Side-chain edits in a nanobody designed against a nucleotidyltransferase domain-containing protein

The site on this nucleotidyltransferase domain-containing protein posed a mixed chemical problem. Nonpolar side chains on a strand near the C-terminus lay beside charged helical residues and exposed backbone groups, so a binder had to cover hydrophobic surface while supplying hydrogen-bond partners nearby.

Target sequence: MTLDEAKIKEISDIIVKKTRPKKIYLFGSHAKGTAKPESDLDLLIIADMPGPKNKRSLAVRRLFPNRDFSLDVFVYHEDEYNEEVGIANTLATTVAREGKLIYAG

Starting nanobody (VHH) sequence: QVQLVESGGGLVQAGGSLRLSCAASGFTVSSYIMGWYRQAPGKQRELVAAILLLGYTNYADFVKGRFTISRGNAKNTVYLQMNSLSVEDTAVYYCATLDARESSLAEGAYWGQGTQVTVSS

Predicted starting complex, target first:
Amino acid sequence: MTLDEAKIKEISDIIVKKTRPKKIYLFGSHAKGTAKPESDLDLLIIADMPGPKNKRSLAVRRLFPNRDFSLDVFVYHEDEYNEEVGIANTLATTVAREGKLIYAG
Amino acid sequence: QVQLVESGGGLVQAGGSLRLSCAASGFTVSSYIMGWYRQAPGKQRELVAAILLLGYTNYADFVKGRFTISRGNAKNTVYLQMNSLSVEDTAVYYCATLDARESSLAEGAYWGQGTQVTVSS
Repeated sequence: MTLDEAKIKEISDIIVKKTRPKKIYLFGSHAKGTAKPESDLDLLIIADMPGPKNKRSLAVRRLFPNRDFSLDVFVYHEDEYNEEVGIANTLATTVAREGKLIYAG
Repeated sequence: QVQLVESGGGLVQAGGSLRLSCAASGFTVSSYIMGWYRQAPGKQRELVAAILLLGYTNYADFVKGRFTISRGNAKNTVYLQMNSLSVEDTAVYYCATLDARESSLAEGAYWGQGTQVTVSS
């Protein structure tokens, strides 16, 4: 099932409400306009969530326990993102090059 | 070719309202972060309001709920509804695109020519 902008907005609203992020970037095929029905929704979130990155990502995925879409989410603290964006071949560098800012707090 | 044309400025009494329009051509406004900025004489250009790709909005603190940014996708136009205007709102108002990858809303990437708003007391 291909996600449209209205559905992506619904997903983003839940994330905003629960995590109060500084920023959300959309990346991957949806950001490039090449998404297909089976494409992941790829999000990089900048937020002050506690714990290591894998626990933060899990917490966000758990907001959608019965989802019928593929969600690929990464949660950075702002300093983690700023450090990584300067390093070639990282997710942050890819998002800085190809991602789209969809939310700013 | 990309073009942004602002309109709707003019002279208005304090407490009054104006609606600014920014007609875009050469690109689709919903595909970019769009913003309104202003520059008063002797001051730096400053962000007034921005609308992001999914319709989220950001406002400068001085707006205090008085202005509303929106877009009309059918007309490929961005609007700024300005209510409860005061003399401190007197400035040239500019429409701008921002790079969707941009991490700061303070700087535009491509600008219109501007429209003058003058608020008389």

All structures and binding effects described here were inferred by computation, not observed. Numbering is sequential along each chain and follows no antibody scheme. Target residues are labelled as such, and all others belong to the binder. Each mutant was made from, and compared with, the running best, initially the starting design.

(1) Swapping in R101W, in CDR3, was predicted to weaken binding, and the edit was dropped. R101 had rested against target R97 and hydrogen-bonded to its backbone, whereas tryptophan only grazed target A96, R97 and G99. The indole apparently offered too little packing to replace those contacts.

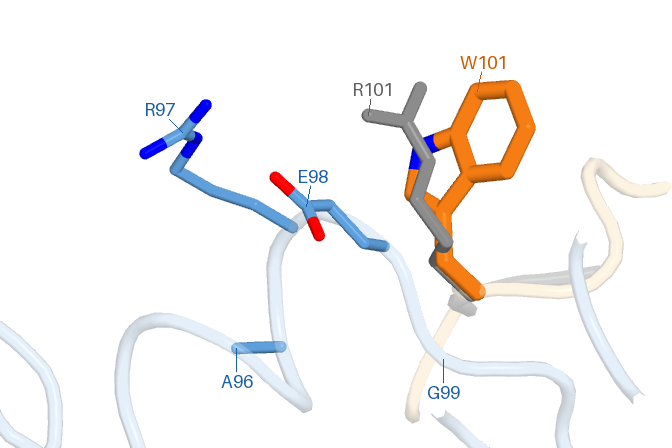
R101W beside target A96, R97, E98 and G99, with the old side chain in gray, the new one in orange and target residues in blue. Here and below, any dashes link polar atoms that lie close in one sampled model; the description keeps to bonds found in a majority of the models.

(2) The computed binding verdict on L52V+Y56L, in CDR2, was much worse, and neither edit was kept. L52 had covered target L101 through A104. Y56 had lain against target K9, S12, I102 and Y103 and hydrogen-bonded to target S12 and D13. The mutant could not be placed reliably, perhaps because both side chains had shrunk, but their effects could not be separated.

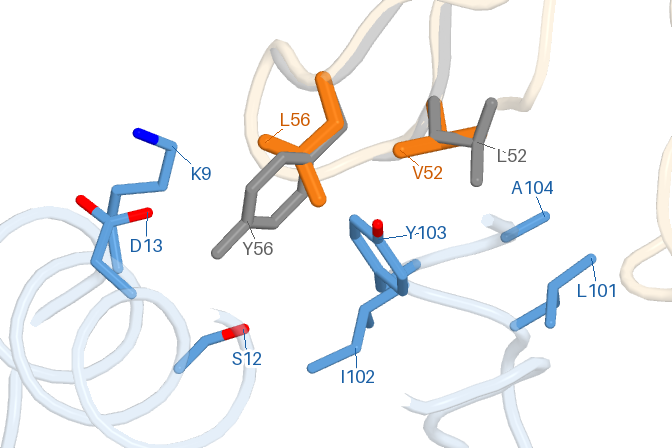
L52V+Y56L overlaid on the earlier design's pose, with target K9, S12, D13 and L101 through A104.

(3) Taken alone, the R101N mutant was expected to bind about as tightly as the running best, which stayed unchanged. Asparagine gave up the packing against target R97 but kept a hydrogen bond to its backbone, suggesting that this bond mattered more than arginine's length or charge.

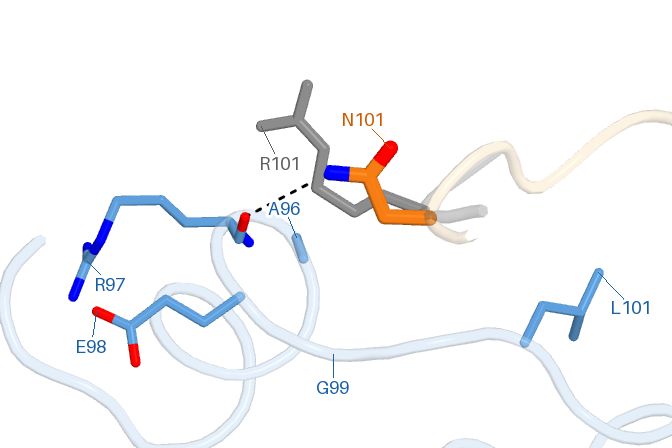
R101N with target A96 through G99 and L101.

(4) After L54F, in CDR2, predicted affinity was on a par with the running best, and leucine stayed. Of leucine's partners, target E5, I8, K9 and I102, the ring kept all but the lysine. Y56 gained packing against target D13, and N58 a hydrogen bond to the backbone of target G105, without evident net benefit.

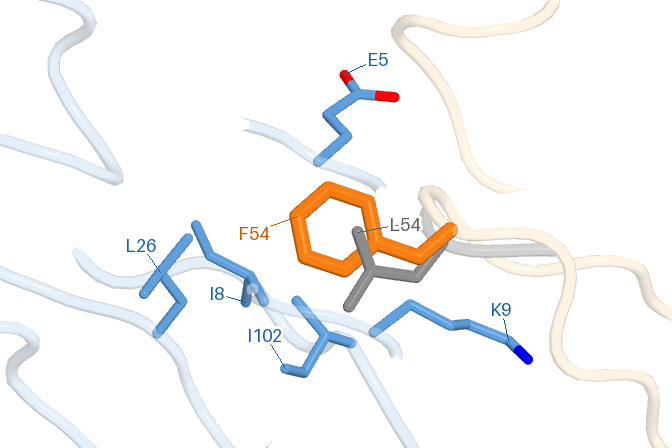
L54F with target E5, I8, K9, L26 and I102.

(5) Swapping in L54I gave a roughly equal binder in the prediction, and the edit was not adopted. Isoleucine met the same target residues as leucine, although Y56 lost its hydrogen bond to target S12. Position 54 thus seemed to tolerate several hydrophobic shapes.

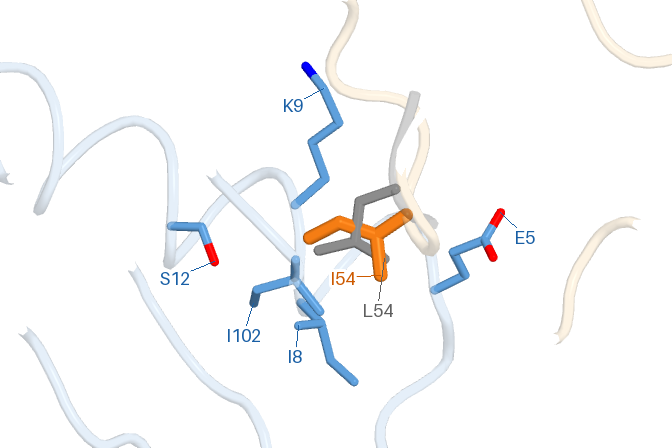
L54I with target E5, I8, K9, S12 and I102.

(6) For Y56F+A100S, computed binding held about steady, and neither edit was carried forward. Lacking the hydroxyl, F56 lost the hydrogen bonds to target S12 and D13 but lay against target K9, S12, D13, V16 and Y103. In CDR3, S100 preserved alanine's packing against target K100 and its backbone-to-backbone hydrogen bond with target L101. Unless the edits offset each other, the ring at position 56 probably mattered more than its hydroxyl.

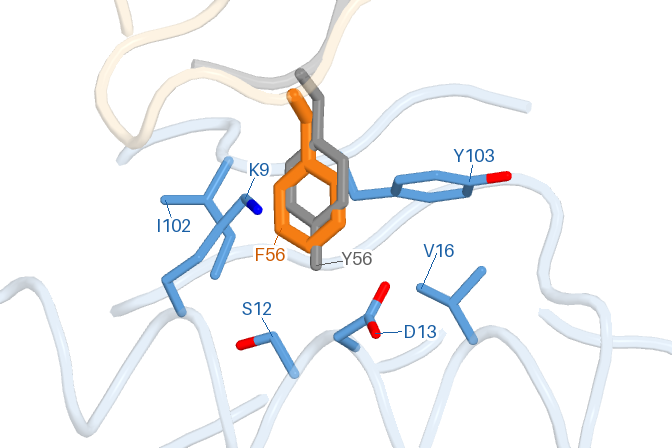
Y56F with target K9, S12, D13, V16, I102 and Y103.

(7) On its own, I33F, in CDR1, was predicted to make binding far weaker, and it was discarded. I33 had leaned on target L101, and the mutant had no dependable placement. A rigid aromatic ring may have been too bulky for this aliphatic contact.

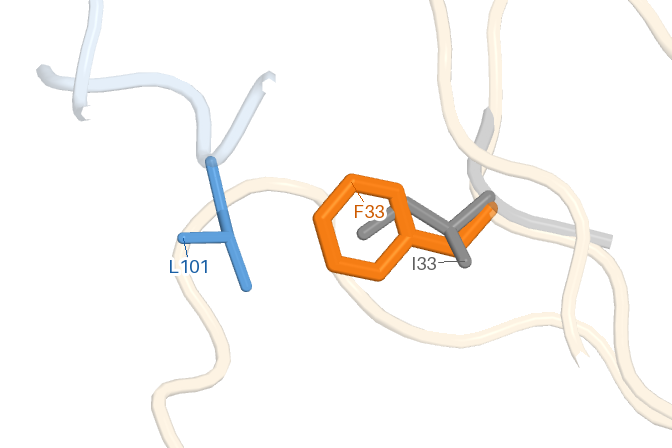
I33F with target L101.

(8) After L53I, in CDR2, the binder showed a gain in predicted affinity and became the running best. Isoleucine retained the contact with target K100 and added one with target I102. Branching nearer the backbone plausibly fitted this nonpolar part of the strand better, enough to outweigh the accompanying loss of the hydrogen bond from R101 to the backbone of target R97.

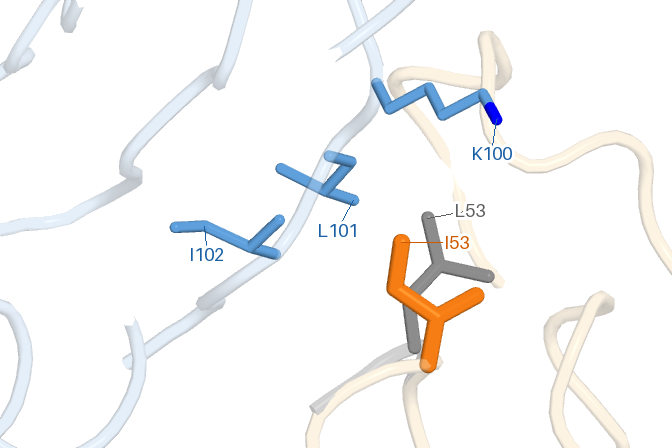
L53I with target K100, L101 and I102.

(9) Swapping in R101N+E102V, in CDR3, gave a stronger predicted binder, and both edits were carried forward. R101 by then only brushed target A96, R97 and G99, whereas N101 hydrogen-bonded to the backbones of target A96 and R97. E102 had scarcely reached target L101, whereas V102 bonded through its own backbone to target Y25. The loop may have seated more closely. Because R101N had been tested alone only before L53I, neither edit could be given sole credit.

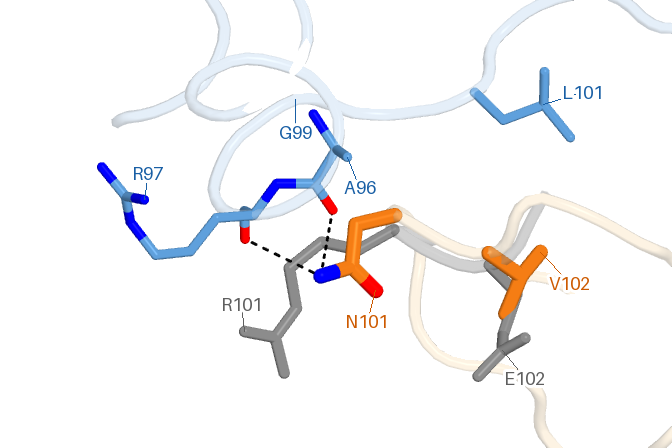
R101N+E102V with target A96, R97, G99 and L101.

(10) The modelled binding verdict on N58R, in CDR2, was worse, so asparagine remained. Its hydrogen bond to the backbone of target A104 gave way to packing and a backbone hydrogen bond at target G105, and N101 lost its bond to target A96. The longer side chain seemed to overshoot the more useful partner.

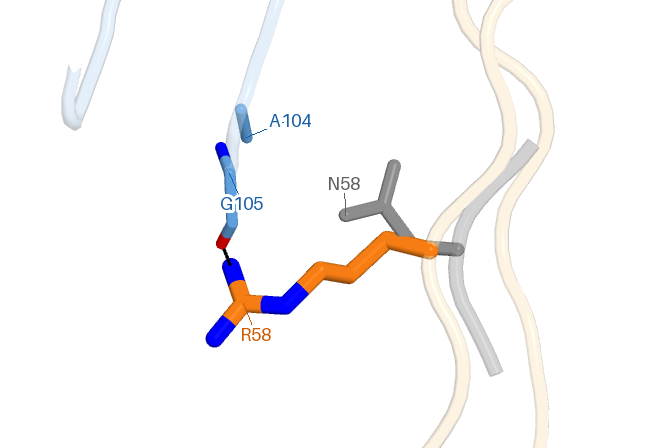
N58R with target A104 and G105.

(11) Taken alone, the I33L mutant was expected to bind far less tightly than the running best and was set aside. Leucine still met target L101, but I53 lost its contact with target I102. This modest change did not fully explain so large a loss, although together with I33F it implied a strict shape requirement.

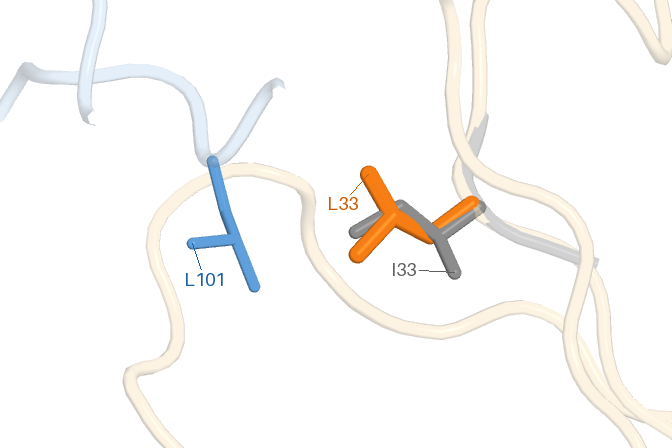
I33L with target L101.

(12) After Y56T, predicted affinity fell sharply, and tyrosine was retained. Y56 had spanned target K9, S12 and Y103 while hydrogen-bonding to target S12 and D13, and no reliable binding geometry emerged for the mutant. Threonine also carries a hydroxyl but was presumably too short to bridge helix and strand.

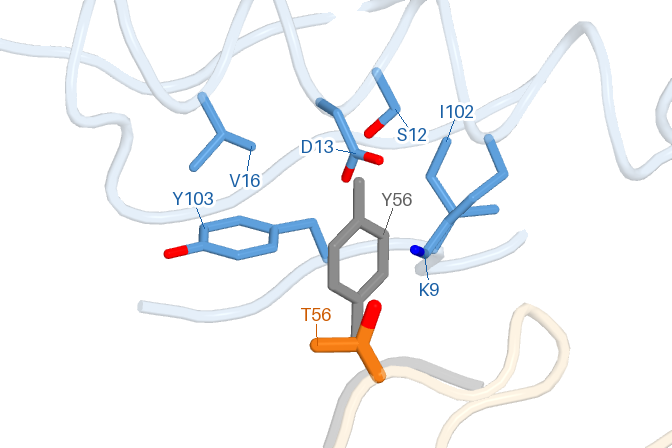
Y56T overlaid on the earlier design's pose, with target K9, S12, D13, V16, I102 and Y103.

(13) Swapping in Y56E left a far weaker binder in the prediction, and the edit was dropped. The mutant's position was too uncertain to show what replaced the tyrosine contacts. Glutamate might have paired with target K9, but it lacked aromatic surface and risked repulsion from target D13.

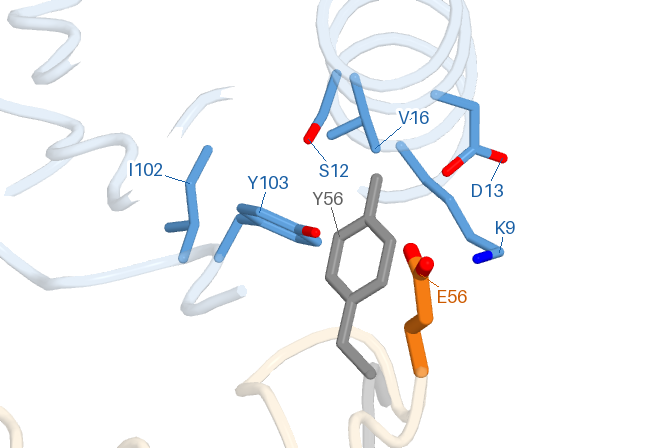
Y56E with target K9, S12, D13, V16, I102 and Y103.

(14) For Y56H+A109G, computed binding worsened greatly, and the running best stood. The mutant could not be positioned with confidence. A109, in CDR3, had made no consistent target contact, so replacing the well-engaged tyrosine with a smaller, more polar ring was a plausible cause. Added loop flexibility from glycine could not be excluded, however.

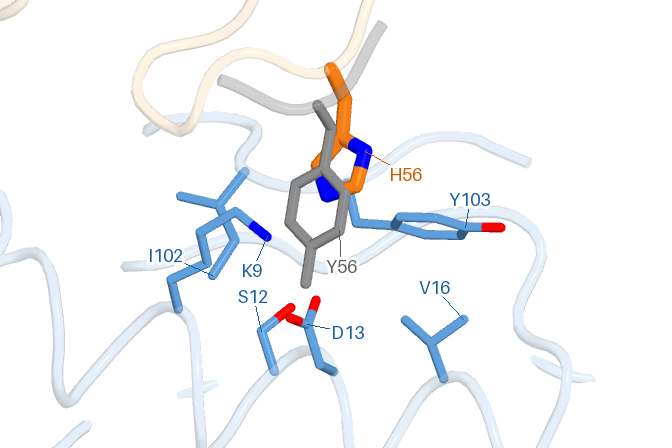
Y56H with target K9, S12, D13, V16, I102 and Y103.

(15) By itself, D99P, in CDR3, was predicted to tighten binding, and this mutant became the running best. Neither residue consistently touched the target, so contacts did not explain the gain. Proline restricts backbone rotation and may have steadied the adjoining contact residues, A100 through S103.

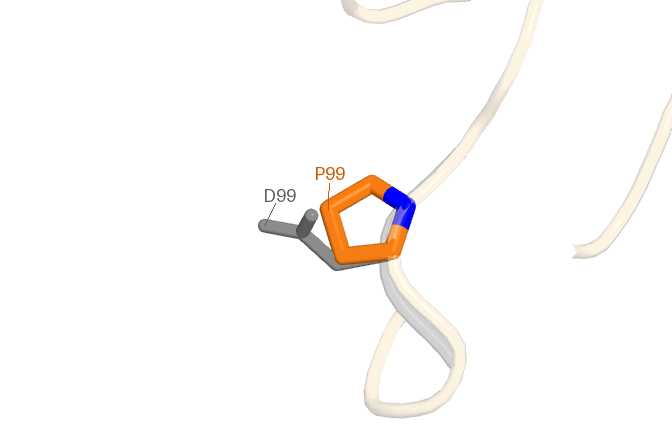
D99P, with no target residue near enough to be drawn.

(16) After N58Y, the binder showed a loss in modelled affinity, and the edit was not kept. N58 had both rested against target A104 and hydrogen-bonded to its backbone. Tyrosine covered target A104 and G105 without that bond, and Y56 lost its bond to target S12. Extra surface appeared to be a poor exchange for these polar contacts.

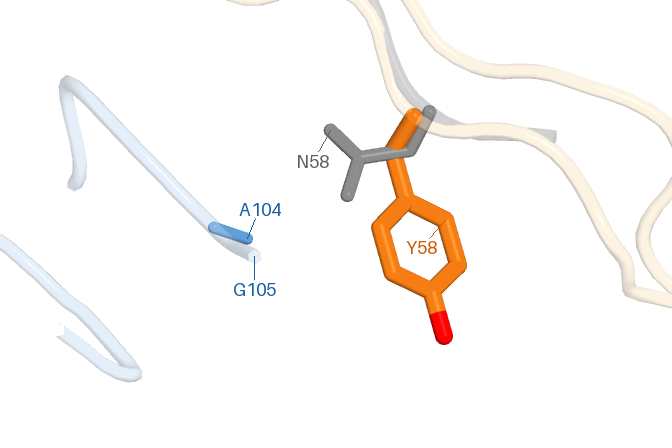
N58Y with target A104 and G105.

(17) Swapping in V102L was predicted to leave a much weaker binder, so valine stayed. The backbone hydrogen bond to target Y25 disappeared, and leucine only skimmed target Y25 and L101. Compact, β-branched valine may have held the main chain in a bonding position that neither leucine nor the original glutamate favored.

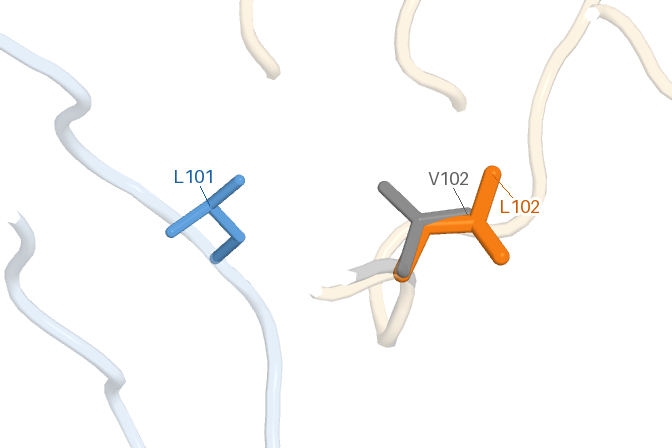
V102L with target L101.

(18) The computed binding verdict on N58Q was worse, and the edit was discarded. Glutamine still lay against target A104, but its hydrogen bond moved from that residue's backbone to the backbone of target G105. Since the amide was conserved, the extra methylene probably spoiled the fit, consistent with the other larger replacements here.

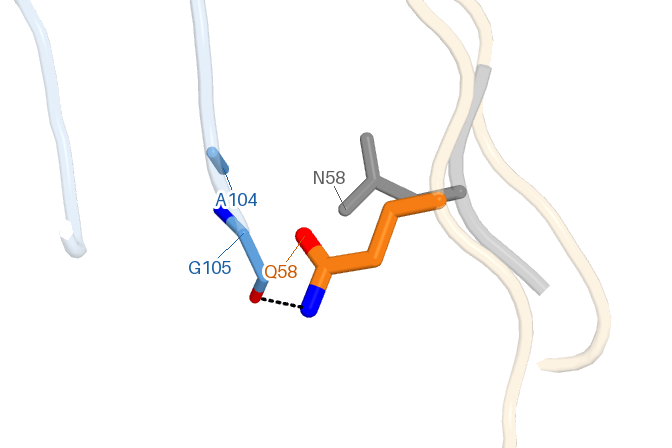
N58Q with target A104 and G105.

The best design overall carried L53I+D99P+R101N+E102V. It was predicted to bind far better than the starting design, and its interface was modelled with confidence.

Final nanobody sequence: QVQLVESGGGLVQAGGSLRLSCAASGFTVSSYIMGWYRQAPGKQRELVAAILILGYTNYADFVKGRFTISRGNAKNTVYLQMNSLSVEDTAVYYCATLPANVSSLAEGAYWGQGTQVTVSS

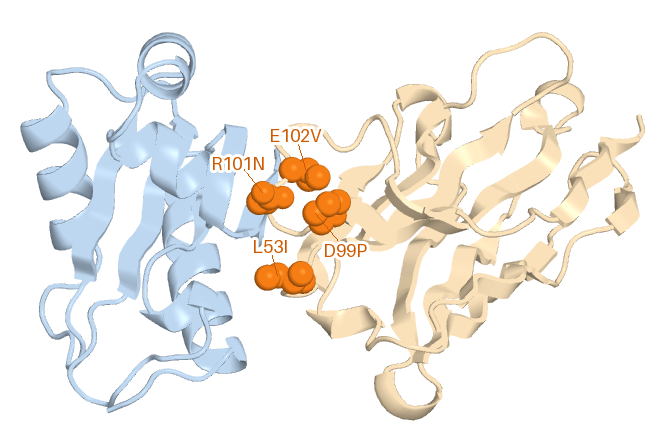
The whole final complex, with the target in pale blue, the binder in pale orange and side chains that differ from the start as orange spheres.

The predictions favored a closely fitted aliphatic patch over the target strand from K100 to Y103, formed by binder I33, L52 and I53. Position 54 accepted leucine, isoleucine or phenylalanine against the neighboring helix. Position 56 did best with a six-membered aromatic ring bridging helix and strand, either tyrosine or, tested only alongside A100S, phenylalanine.

Around that patch, the predictions favored hydrogen bonds involving backbone. The short amides of N58 and N101 reached the main chain at target A104 and at target A96 and R97, respectively. The backbones of A100, V102 and S103 engaged target L101, Y25 and K23, in that order, possibly helped by P99. The choices to avoid, by prediction, were leucine or phenylalanine at position 33, small or acidic residues at 56, side chains longer than asparagine at 58, tryptophan at 101 and leucine at 102.